Biochemist: An arginine juts from a helix of our target, ribosomal protein uL29 from the Parcubacteria group, toward two acidic side chains of a nanobody binder.

The target sequence is: MWIRIICIAMKIKELREKTENELKAALKENREKLRQMKFSLAANQLKNSREISKVKKNIAQILTLLQEKIPEGK

The starting nanobody is: DVQLVESGGGLVQPGGSLRLSCAASESIDDGYIEAWYRQGPGEQRELVAVIIDDDFTHYADSVKGRFTISRDNAKNMVYLLMSNLRPEDTAVYYCNRDGEEPWGQGTQVTVSS

Structure prediction before any mutation:
């Protein structure tokens, strides 16, 4: 049975509109999704490594934007 | 909690190179996302580079082509190789896992002639 995990690429514009708390929640979701996909890959139930790469891109974008939302530590 | 300690900063001339190191206090078992950040004087902290699973890297546009993030899992080390350094790269550099607190003390990089 093929397990299809569809990763919806997050648009940068939509991410910029999120609050700090919403970005933290999205980060947590994407980290969990990555963990599940890697588990499925190890079980030979995930063949599309492109979906893993999309989740990694989401994580990188979220990490970038979180720094923009965090108040400056001057 | 795994503690991450930055080192390798210093004073360097424009055009120079440095390699920053990030040592983990314990084995990296679940840390698949490691990143370098920097904070210049009076500026917000920004993501510089991220590495995920040794096969995905992402760089800020300001450092793309000049900086390289890498990982040595046998040594529990993450590196940032910085080449062709510019005065605007002057900052305290931090390594961090997943962008979460606590942040370390960082390592100062100063690029000045």
């Amino acid at each position: 049975m093929w397990i299809r995990i569809i990763c919806i690429a997050m648009k940068i514009k939509e991410l910029r509109e999120k609050t700090e708390n919403e970005l933290k929640a999205a980060l947590k979701e994407n980290r969990e999704k990555l963990r599940q996909m890697k588990f499925s890959l190890a079980a030979n139930q995930l063949k599309n490594s492109r979906e893993i790469s999309k989740v990694k891109k989401n994580i990188a974008q979220i990490l970038t934007l979180l720094q923009e939302k965090i108040p400056e530590g001057k | 909690d795994v503690q991450l300690v930055e080192s390798g900063g210093g004073l360097v001339q424009p055009g120079g190179s440095l390699r920053l190191s990030c040592a983990a206090s314990e084995s990296i078992d679940d840390g698949y996302i490691e990143a370098w950040y920097r904070q210049g004087p009076g500026e917000q902290r920004e993501l510089v580079a991220v590495i995920i699973d040794d096969d995905f890297t992402h760089y800020a546009d300001s450092v793309k082509g000049r900086f390289t993030i890498s990982r040595d899992n046998a040594k529990n080390m993450v590196y940032l190789l910085m080449s062709n350094l510019r005065p605007e790269d002057t900052a305290v550099y931090y390594c961090n896992r997943d962008g979460e607190e606590p942040w370390g003390q960082g390592t100062q990089v100063t690029v000045s002639s």

What surrounds that arginine?

Structural biologist: Target Arg31 belongs to a mostly helical site where Arg35, Lys38 and Lys56 accompany the nonpolar Leu34, Ile59, Ala60 and Leu63. All structures and binding effects here are computed, not measured. Numbering runs sequentially along each chain, without an antibody scheme.

Biochemist: Each trial mutates the best binder so far, the incumbent. The first combines Tyr32Asp in CDR1, where tyrosine has no steady contact, with Asp55Arg in CDR2, where aspartate pairs with target Lys56. Does this disrupt association?

Structural biologist: Yes, predicted association is severely disrupted, and no reliable pose emerges. Both mutations alter charge, and this trial cannot separate them.

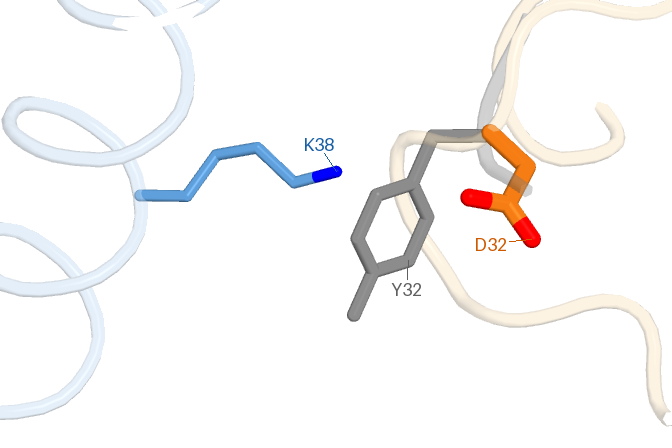
Tyr32Asp is overlaid on the earlier pose near target Lys38, with the old side chain gray, the new one orange and target residues blue. The close-ups each come from a single predicted structure, whose polar contacts are dashed; the text goes by what most predictions agree on, which may be fewer bonds.

Biochemist: Rate Tyr32His with the CDR2 mutations Val50Glu and Ile52Leu: helps, hurts, or neutral? The valine grazes target Ala60 and Leu63, and the isoleucine rests against target Lys56 and Ile59.

Structural biologist: Hurts badly, in the prediction. The binder's placement becomes uncertain. A carboxylate beside nonpolar residues may be costly, though either companion mutation could contribute.

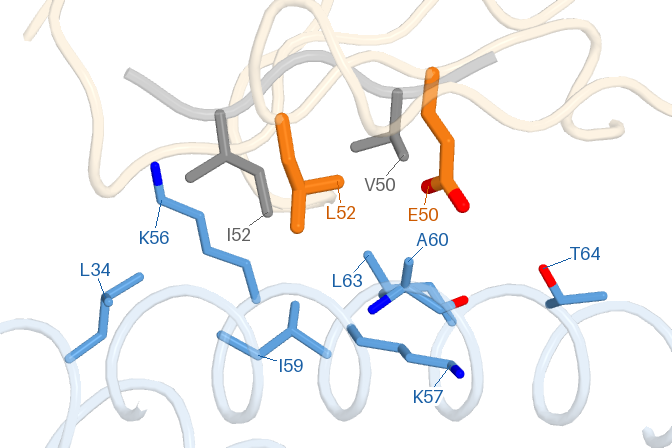
Ile52Leu and Val50Glu appear with target Lys56, Ile59, Ala60 and Leu63.

Biochemist: Ile52Val alone shortens that side chain against target Lys56 and Ile59. Is this variant worse at binding than the incumbent?

Structural biologist: Yes, it is predicted to be far worse, with no dependable pose. Valine is just one carbon smaller, which suggests that isoleucine's full reach matters.

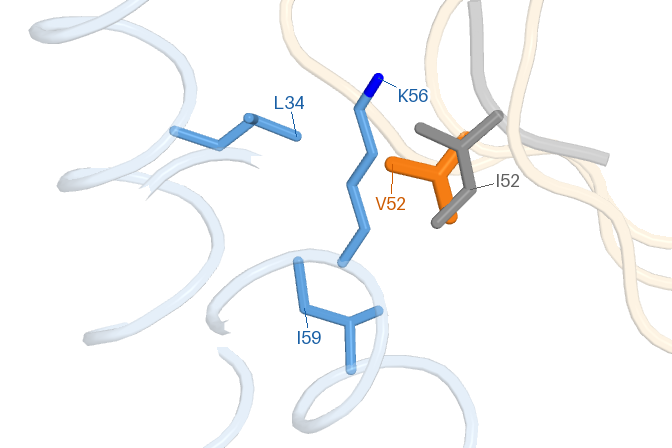
Ile52Val is shown with target Leu34, Lys56 and Ile59.

Biochemist: Val50Phe enlarges the valine near target Leu63, and His58Gln replaces a CDR2 ring lying on target Ala60. Weaker or stronger?

Structural biologist: Much weaker, as modelled, and no convincing complex forms. Phenylalanine might crowd the helix, or glutamine might lose the ring's packing.

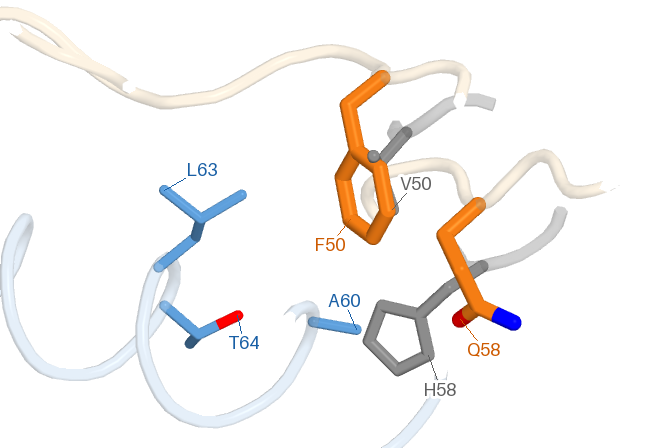
Val50Phe and His58Gln appear with target Ala60, Leu63 and Thr64.

Biochemist: Next come Tyr32Phe, Ile33Gly and Asp55Glu. The CDR1 isoleucine touches target Arg31 and Ile59, and the aspartate pairs with target Lys56. How does this stack up against the incumbent?

Structural biologist: Behind it in predicted binding, with the pose unresolved. Glycine removes a packing side chain and loosens the backbone, making it a plausible but unproven cause.

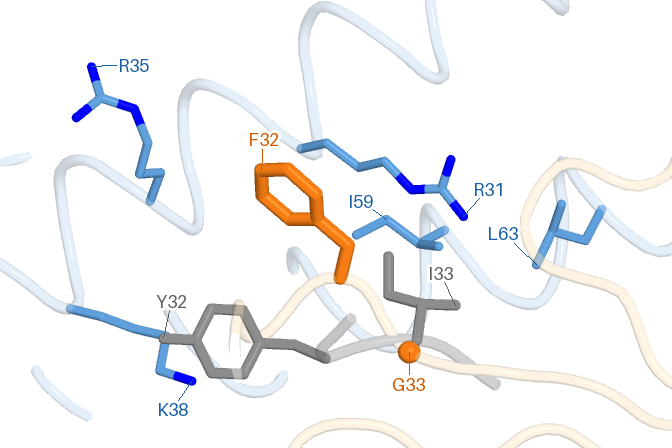
Ile33Gly and Tyr32Phe appear with target Arg31, Lys38 and Ile59.

Biochemist: Ile33Arg replaces the same isoleucine, while Glu100Lys in CDR3 reverses a charge paired with target Arg31. Tighter or looser binding?

Structural biologist: Far looser, by prediction. There is no trustworthy structure to inspect, but two new positive charges near an arginine would probably be repelled.

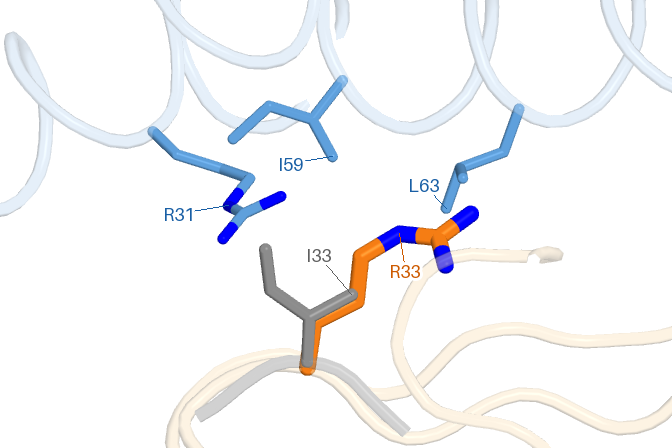
Ile33Arg is overlaid on the earlier pose beside target Arg31, Ile59 and Leu63.

Biochemist: His58Phe swaps the ring on target Ala60. Does it disrupt association?

Structural biologist: No, predicted association is essentially unaffected, so the incumbent stays. Phenylalanine also covers Ala60, suggesting either ring serves. Packing is lost between binder Asp53 and target Lys38, and between binder Phe56 and target Ala60.

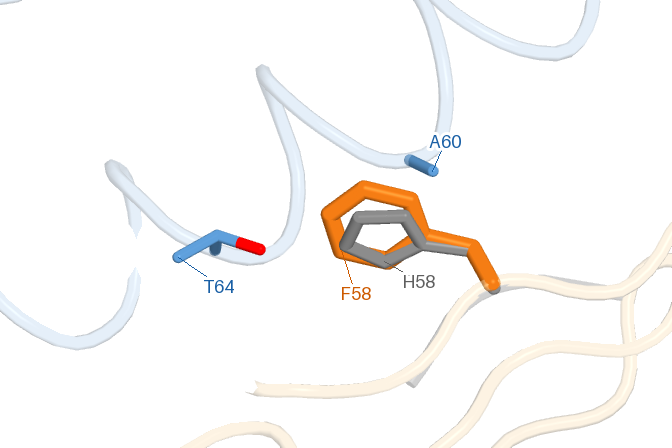
His58Phe is shown with target Ala60 and Thr64.

Biochemist: Rate Ile52Leu by itself, at the contact with target Lys56 and Ile59: helps, hurts, or neutral?

Structural biologist: Hurts greatly, as computed, leaving no credible pose. Leucine matches isoleucine's size but branches differently. Taken with valine, this implies that both length and shape count.

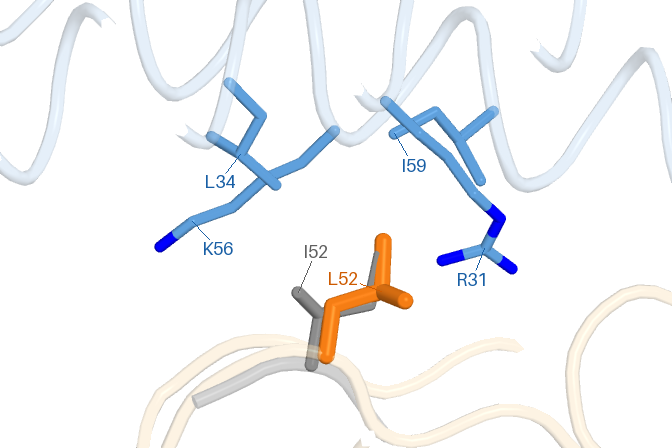
Ile52Leu appears with target Arg31, Leu34, Lys56 and Ile59.

Biochemist: Ile33Leu makes the same swap against target Arg31 and Ile59. Is it worse at binding than the incumbent?

Structural biologist: No, it's predicted to be better, and becomes the incumbent. Leucine itself holds no steady contact. Instead, target Arg31 gains a salt bridge with binder Glu34 and trades packing with binder Asp98 for binder Arg97, despite their like charges. Any benefit therefore seems indirect.

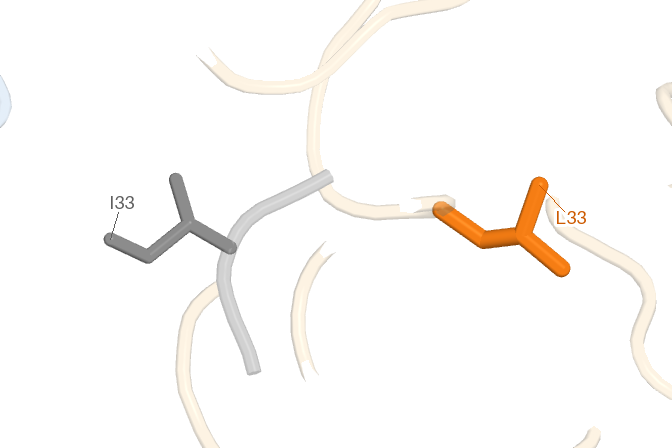
Ile33Leu is shown with the old binder laid onto the new pose.

Biochemist: Now Gly31Leu in CDR1 joins the reversal Leu33Ile and His58Phe. Of the outgoing residues, only histidine has a steady contact, with target Ala60. Weaker or stronger?

Structural biologist: Stronger, as modelled, and all three carry forward. Binder Leu31 nestles against target Arg31, Leu34 and Arg35, Ile33 regains its earlier contacts, and Phe58 covers target Ala60. Binder Asp29 replaces Glu34 as target Arg31's partner, while binder Asp53 loses some packing. Leucine plausibly helps by covering the arginines' hydrocarbon stems, but its effect isn't isolated.

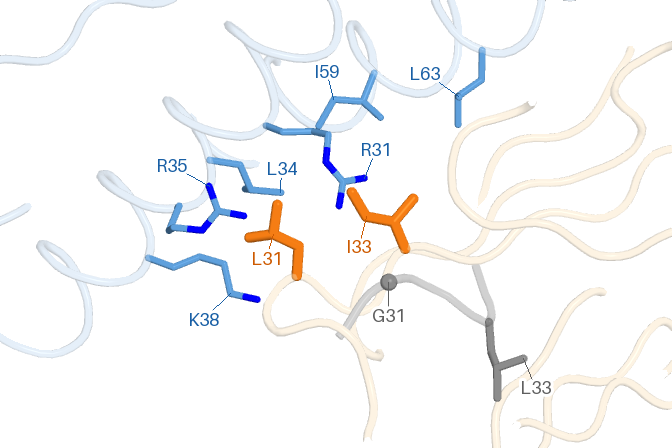
Gly31Leu and Leu33Ile appear near target Arg31, Leu34, Arg35 and Ile59, with the old binder laid onto the new pose.

Biochemist: Asp30Gln replaces a CDR1 partner of target Arg35, Leu31Glu replaces that new leucine, and Phe56Trp enlarges a CDR2 ring on target Lys56, Lys57 and Ala60. How does this stack up?

Structural biologist: Far behind the incumbent in predicted binding. Tryptophan keeps the ring's contacts, glutamine finds no steady partner, and glutamate pairs with target Lys38, leaving the leucine's patch. Binder Asp29 and Asp55 also lose their salt bridges. The CDR1 losses may explain much of the drop.

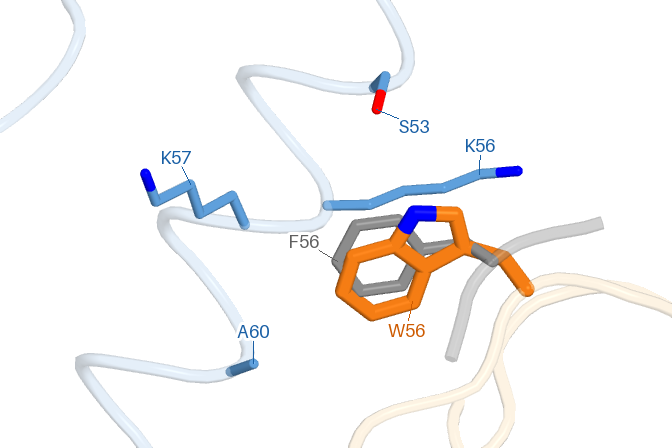
Phe56Trp is shown with target Ser53, Lys56, Lys57 and Ala60.

Biochemist: Tyr32Arg changes a residue now brushing target Lys38, and Phe56Leu removes that same CDR2 ring. Tighter or looser?

Structural biologist: Looser, by prediction. Arginine also only brushes Lys38, while leucine reaches just target Lys56. Binder Leu31 gains a backbone hydrogen bond to target Lys38, but binder Asp30 loses its salt bridge. Reduced coverage of the helix may contribute.

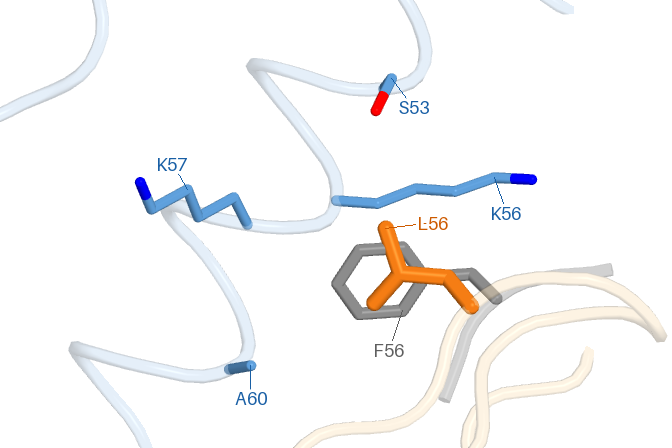
Phe56Leu appears with target Ser53, Lys56, Lys57 and Ala60.

Biochemist: Phe56Asn puts a small polar group in that ring's place, and Gly99Thr replaces a CDR3 glycine with a backbone hydrogen bond to target Gln67. Do they disrupt association?

Structural biologist: Yes, computed association is heavily disrupted, and the binder cannot be placed reliably. Lost aromatic packing or a constrained CDR3 backbone could be responsible.

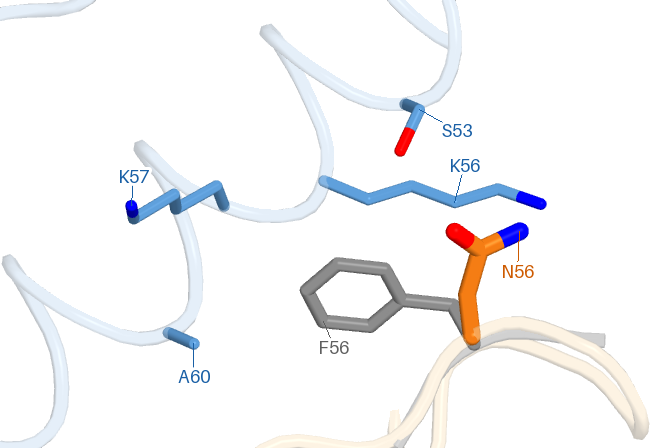
Phe56Asn is overlaid on the earlier pose near target Lys56, Lys57 and Ala60.

Biochemist: Rate Asp55Tyr, at the salt bridge to target Lys56: helps, hurts, or neutral?

Structural biologist: Hurts severely in the prediction, with no settled pose. Either the missing charge or the bulky ring might matter, and this trial cannot say which.

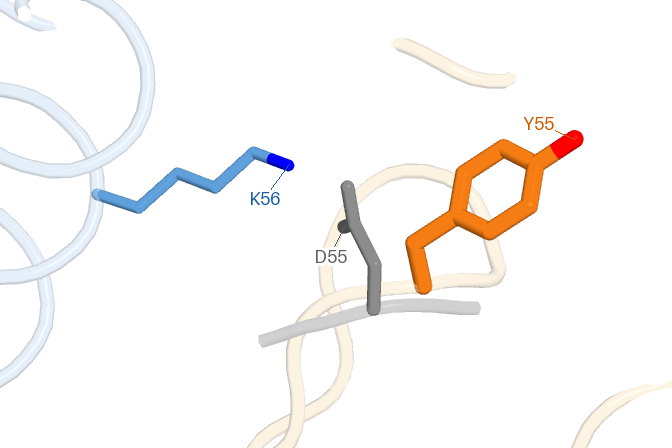
Asp55Tyr is shown with target Lys56.

Biochemist: Asp30Asn neutralizes the partner of target Arg35, and Glu100Leu replaces a glutamate now lying against target Lys24. Is this variant worse than the incumbent?

Structural biologist: No, its predicted binding is better, and it takes over. Binder Leu100 touches target Lys24 and Leu66. Backbone hydrogen bonds link binder Asn30 to target Lys38 and binder Arg97 to target Arg31. Together, the added packing and bonds may outweigh the lost salt bridge.

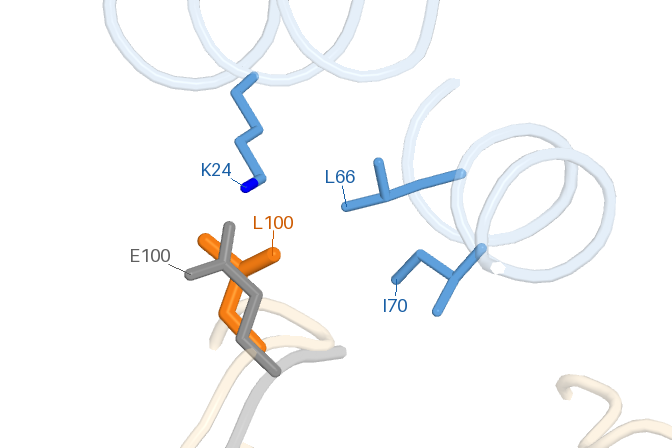
Glu100Leu appears with target Lys24, Leu66 and Ile70.

Biochemist: In CDR3, Gly99Met replaces the glycine bonded to target Gln67, and Glu101Gly removes a side chain skimming target Lys74. Weaker or stronger?

Structural biologist: Weaker, as computed. Methionine lies against target Leu66 and Gln67 without the backbone bond, and the new glycine has no steady contact. Hydrogen bonds from binder Gln44 to target Glu68 and binder Arg97 to target Arg31 also vanish, perhaps costing more than the packing repays.

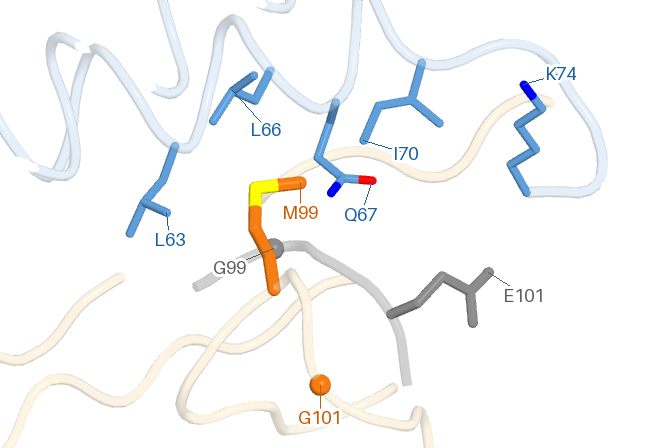
Gly99Met and Glu101Gly appear with target Leu66, Gln67 and Lys74.

Biochemist: Leu31Phe enlarges the side chain against target Arg31, Leu34 and Arg35. How does it stack up against the incumbent?

Structural biologist: Behind it, in the model. Phenylalanine merely grazes target Lys38, and binder Asp29, Asn30 and Arg45 lose their polar links to target Arg31, Lys38 and Gln67, respectively. The ring apparently fits that patch less well than leucine.

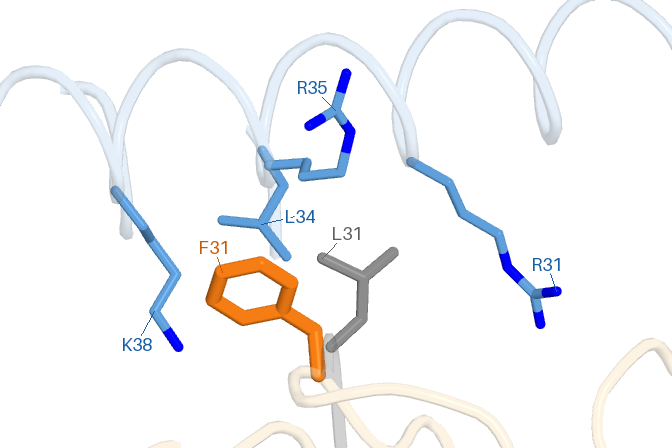
Leu31Phe is shown with target Arg31, Leu34, Arg35 and Lys38.

Biochemist: Phe56Asp replaces the ring on target Lys56, Lys57 and Ala60 with an acid, and Phe58Ser replaces the other ring on Ala60. Tighter or looser?

Structural biologist: Far looser, by prediction, and the pose is uncertain. Aspartate could in principle pair with the lysines, but that probably cannot make up for removing two rings from the helix.

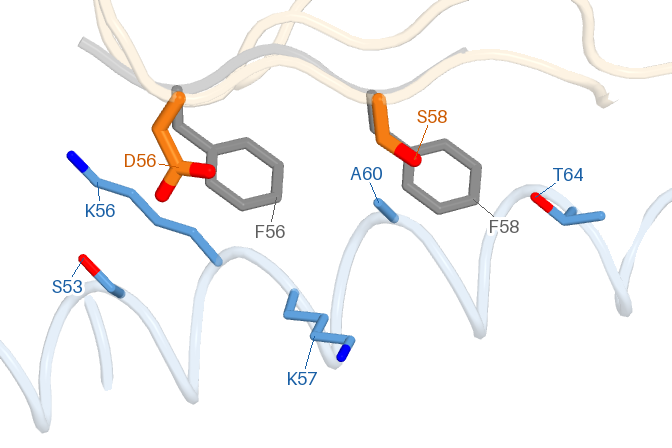
Phe56Asp and Phe58Ser are overlaid on the earlier pose near target Lys56, Lys57, Ala60 and Thr64.

Biochemist: Asp55Arg, alone this time, reverses the charge paired with target Lys56. Does it disrupt association?

Structural biologist: No, predicted association is about the same, and the incumbent stays. Arginine finds no steady partner, and binder Phe56 loses contact with target Ala60. The salt bridge thus looks dispensable here, so tyrosine's penalty may reflect its shape. Suspicion in the first trial also shifts toward Tyr32Asp, although that binder differs elsewhere.

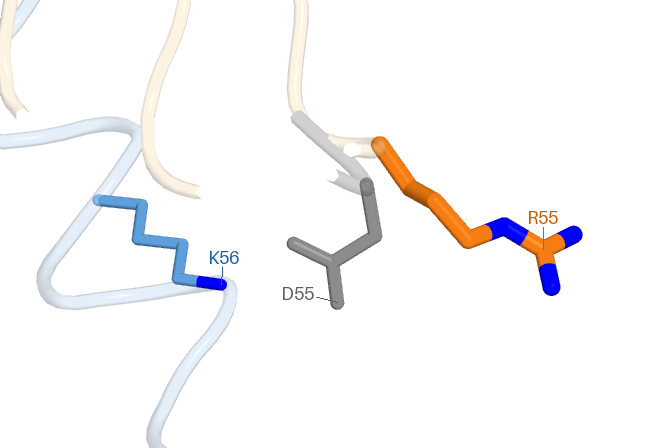
Asp55Arg appears with target Lys56.

Biochemist: Which design is best overall?

Structural biologist: The one carrying Asp30Asn, Gly31Leu, His58Phe and Glu100Leu. It is predicted to bind far better than the starting nanobody, through a confidently modelled interface.

Its sequence is: DVQLVESGGGLVQPGGSLRLSCAASESIDNLYIEAWYRQGPGEQRELVAVIIDDDFTFYADSVKGRFTISRDNAKNMVYLLMSNLRPEDTAVYYCNRDGLEPWGQGTQVTVSS

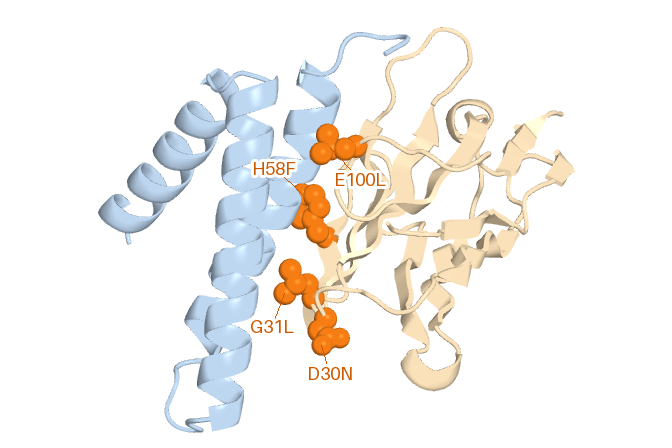
The final complex shows the target in pale blue and the binder in pale orange, with side chains that differ from the start as orange spheres.

Biochemist: So what does this target want from a binder?

Structural biologist: The predictions favor closely fitted nonpolar side chains, despite the site's positive charge. On the binder, that means Ile52 against target Lys56 and Ile59, Leu31 against target Arg31, Leu34 and Arg35, and Phe56 with a second ring at 58 over target Ala60. Position 33 takes isoleucine or leucine, and Leu100, favored together with Asn30, reaches target Lys24 and Leu66. Around these, binder Asp29 and Asp53 pair with basic target residues, while binder Gly99 and the framework's Tyr37, Gln44, Arg45 and Trp103 gather at target Gln67.

The predictions disfavor even valine or leucine at binder position 52, phenylalanine at 31 and tyrosine at 55. Combined mutations also caution, less conclusively, against replacing Val50 or Gly99, removing the rings at 56 and 58, or adding acids merely because the target is basic.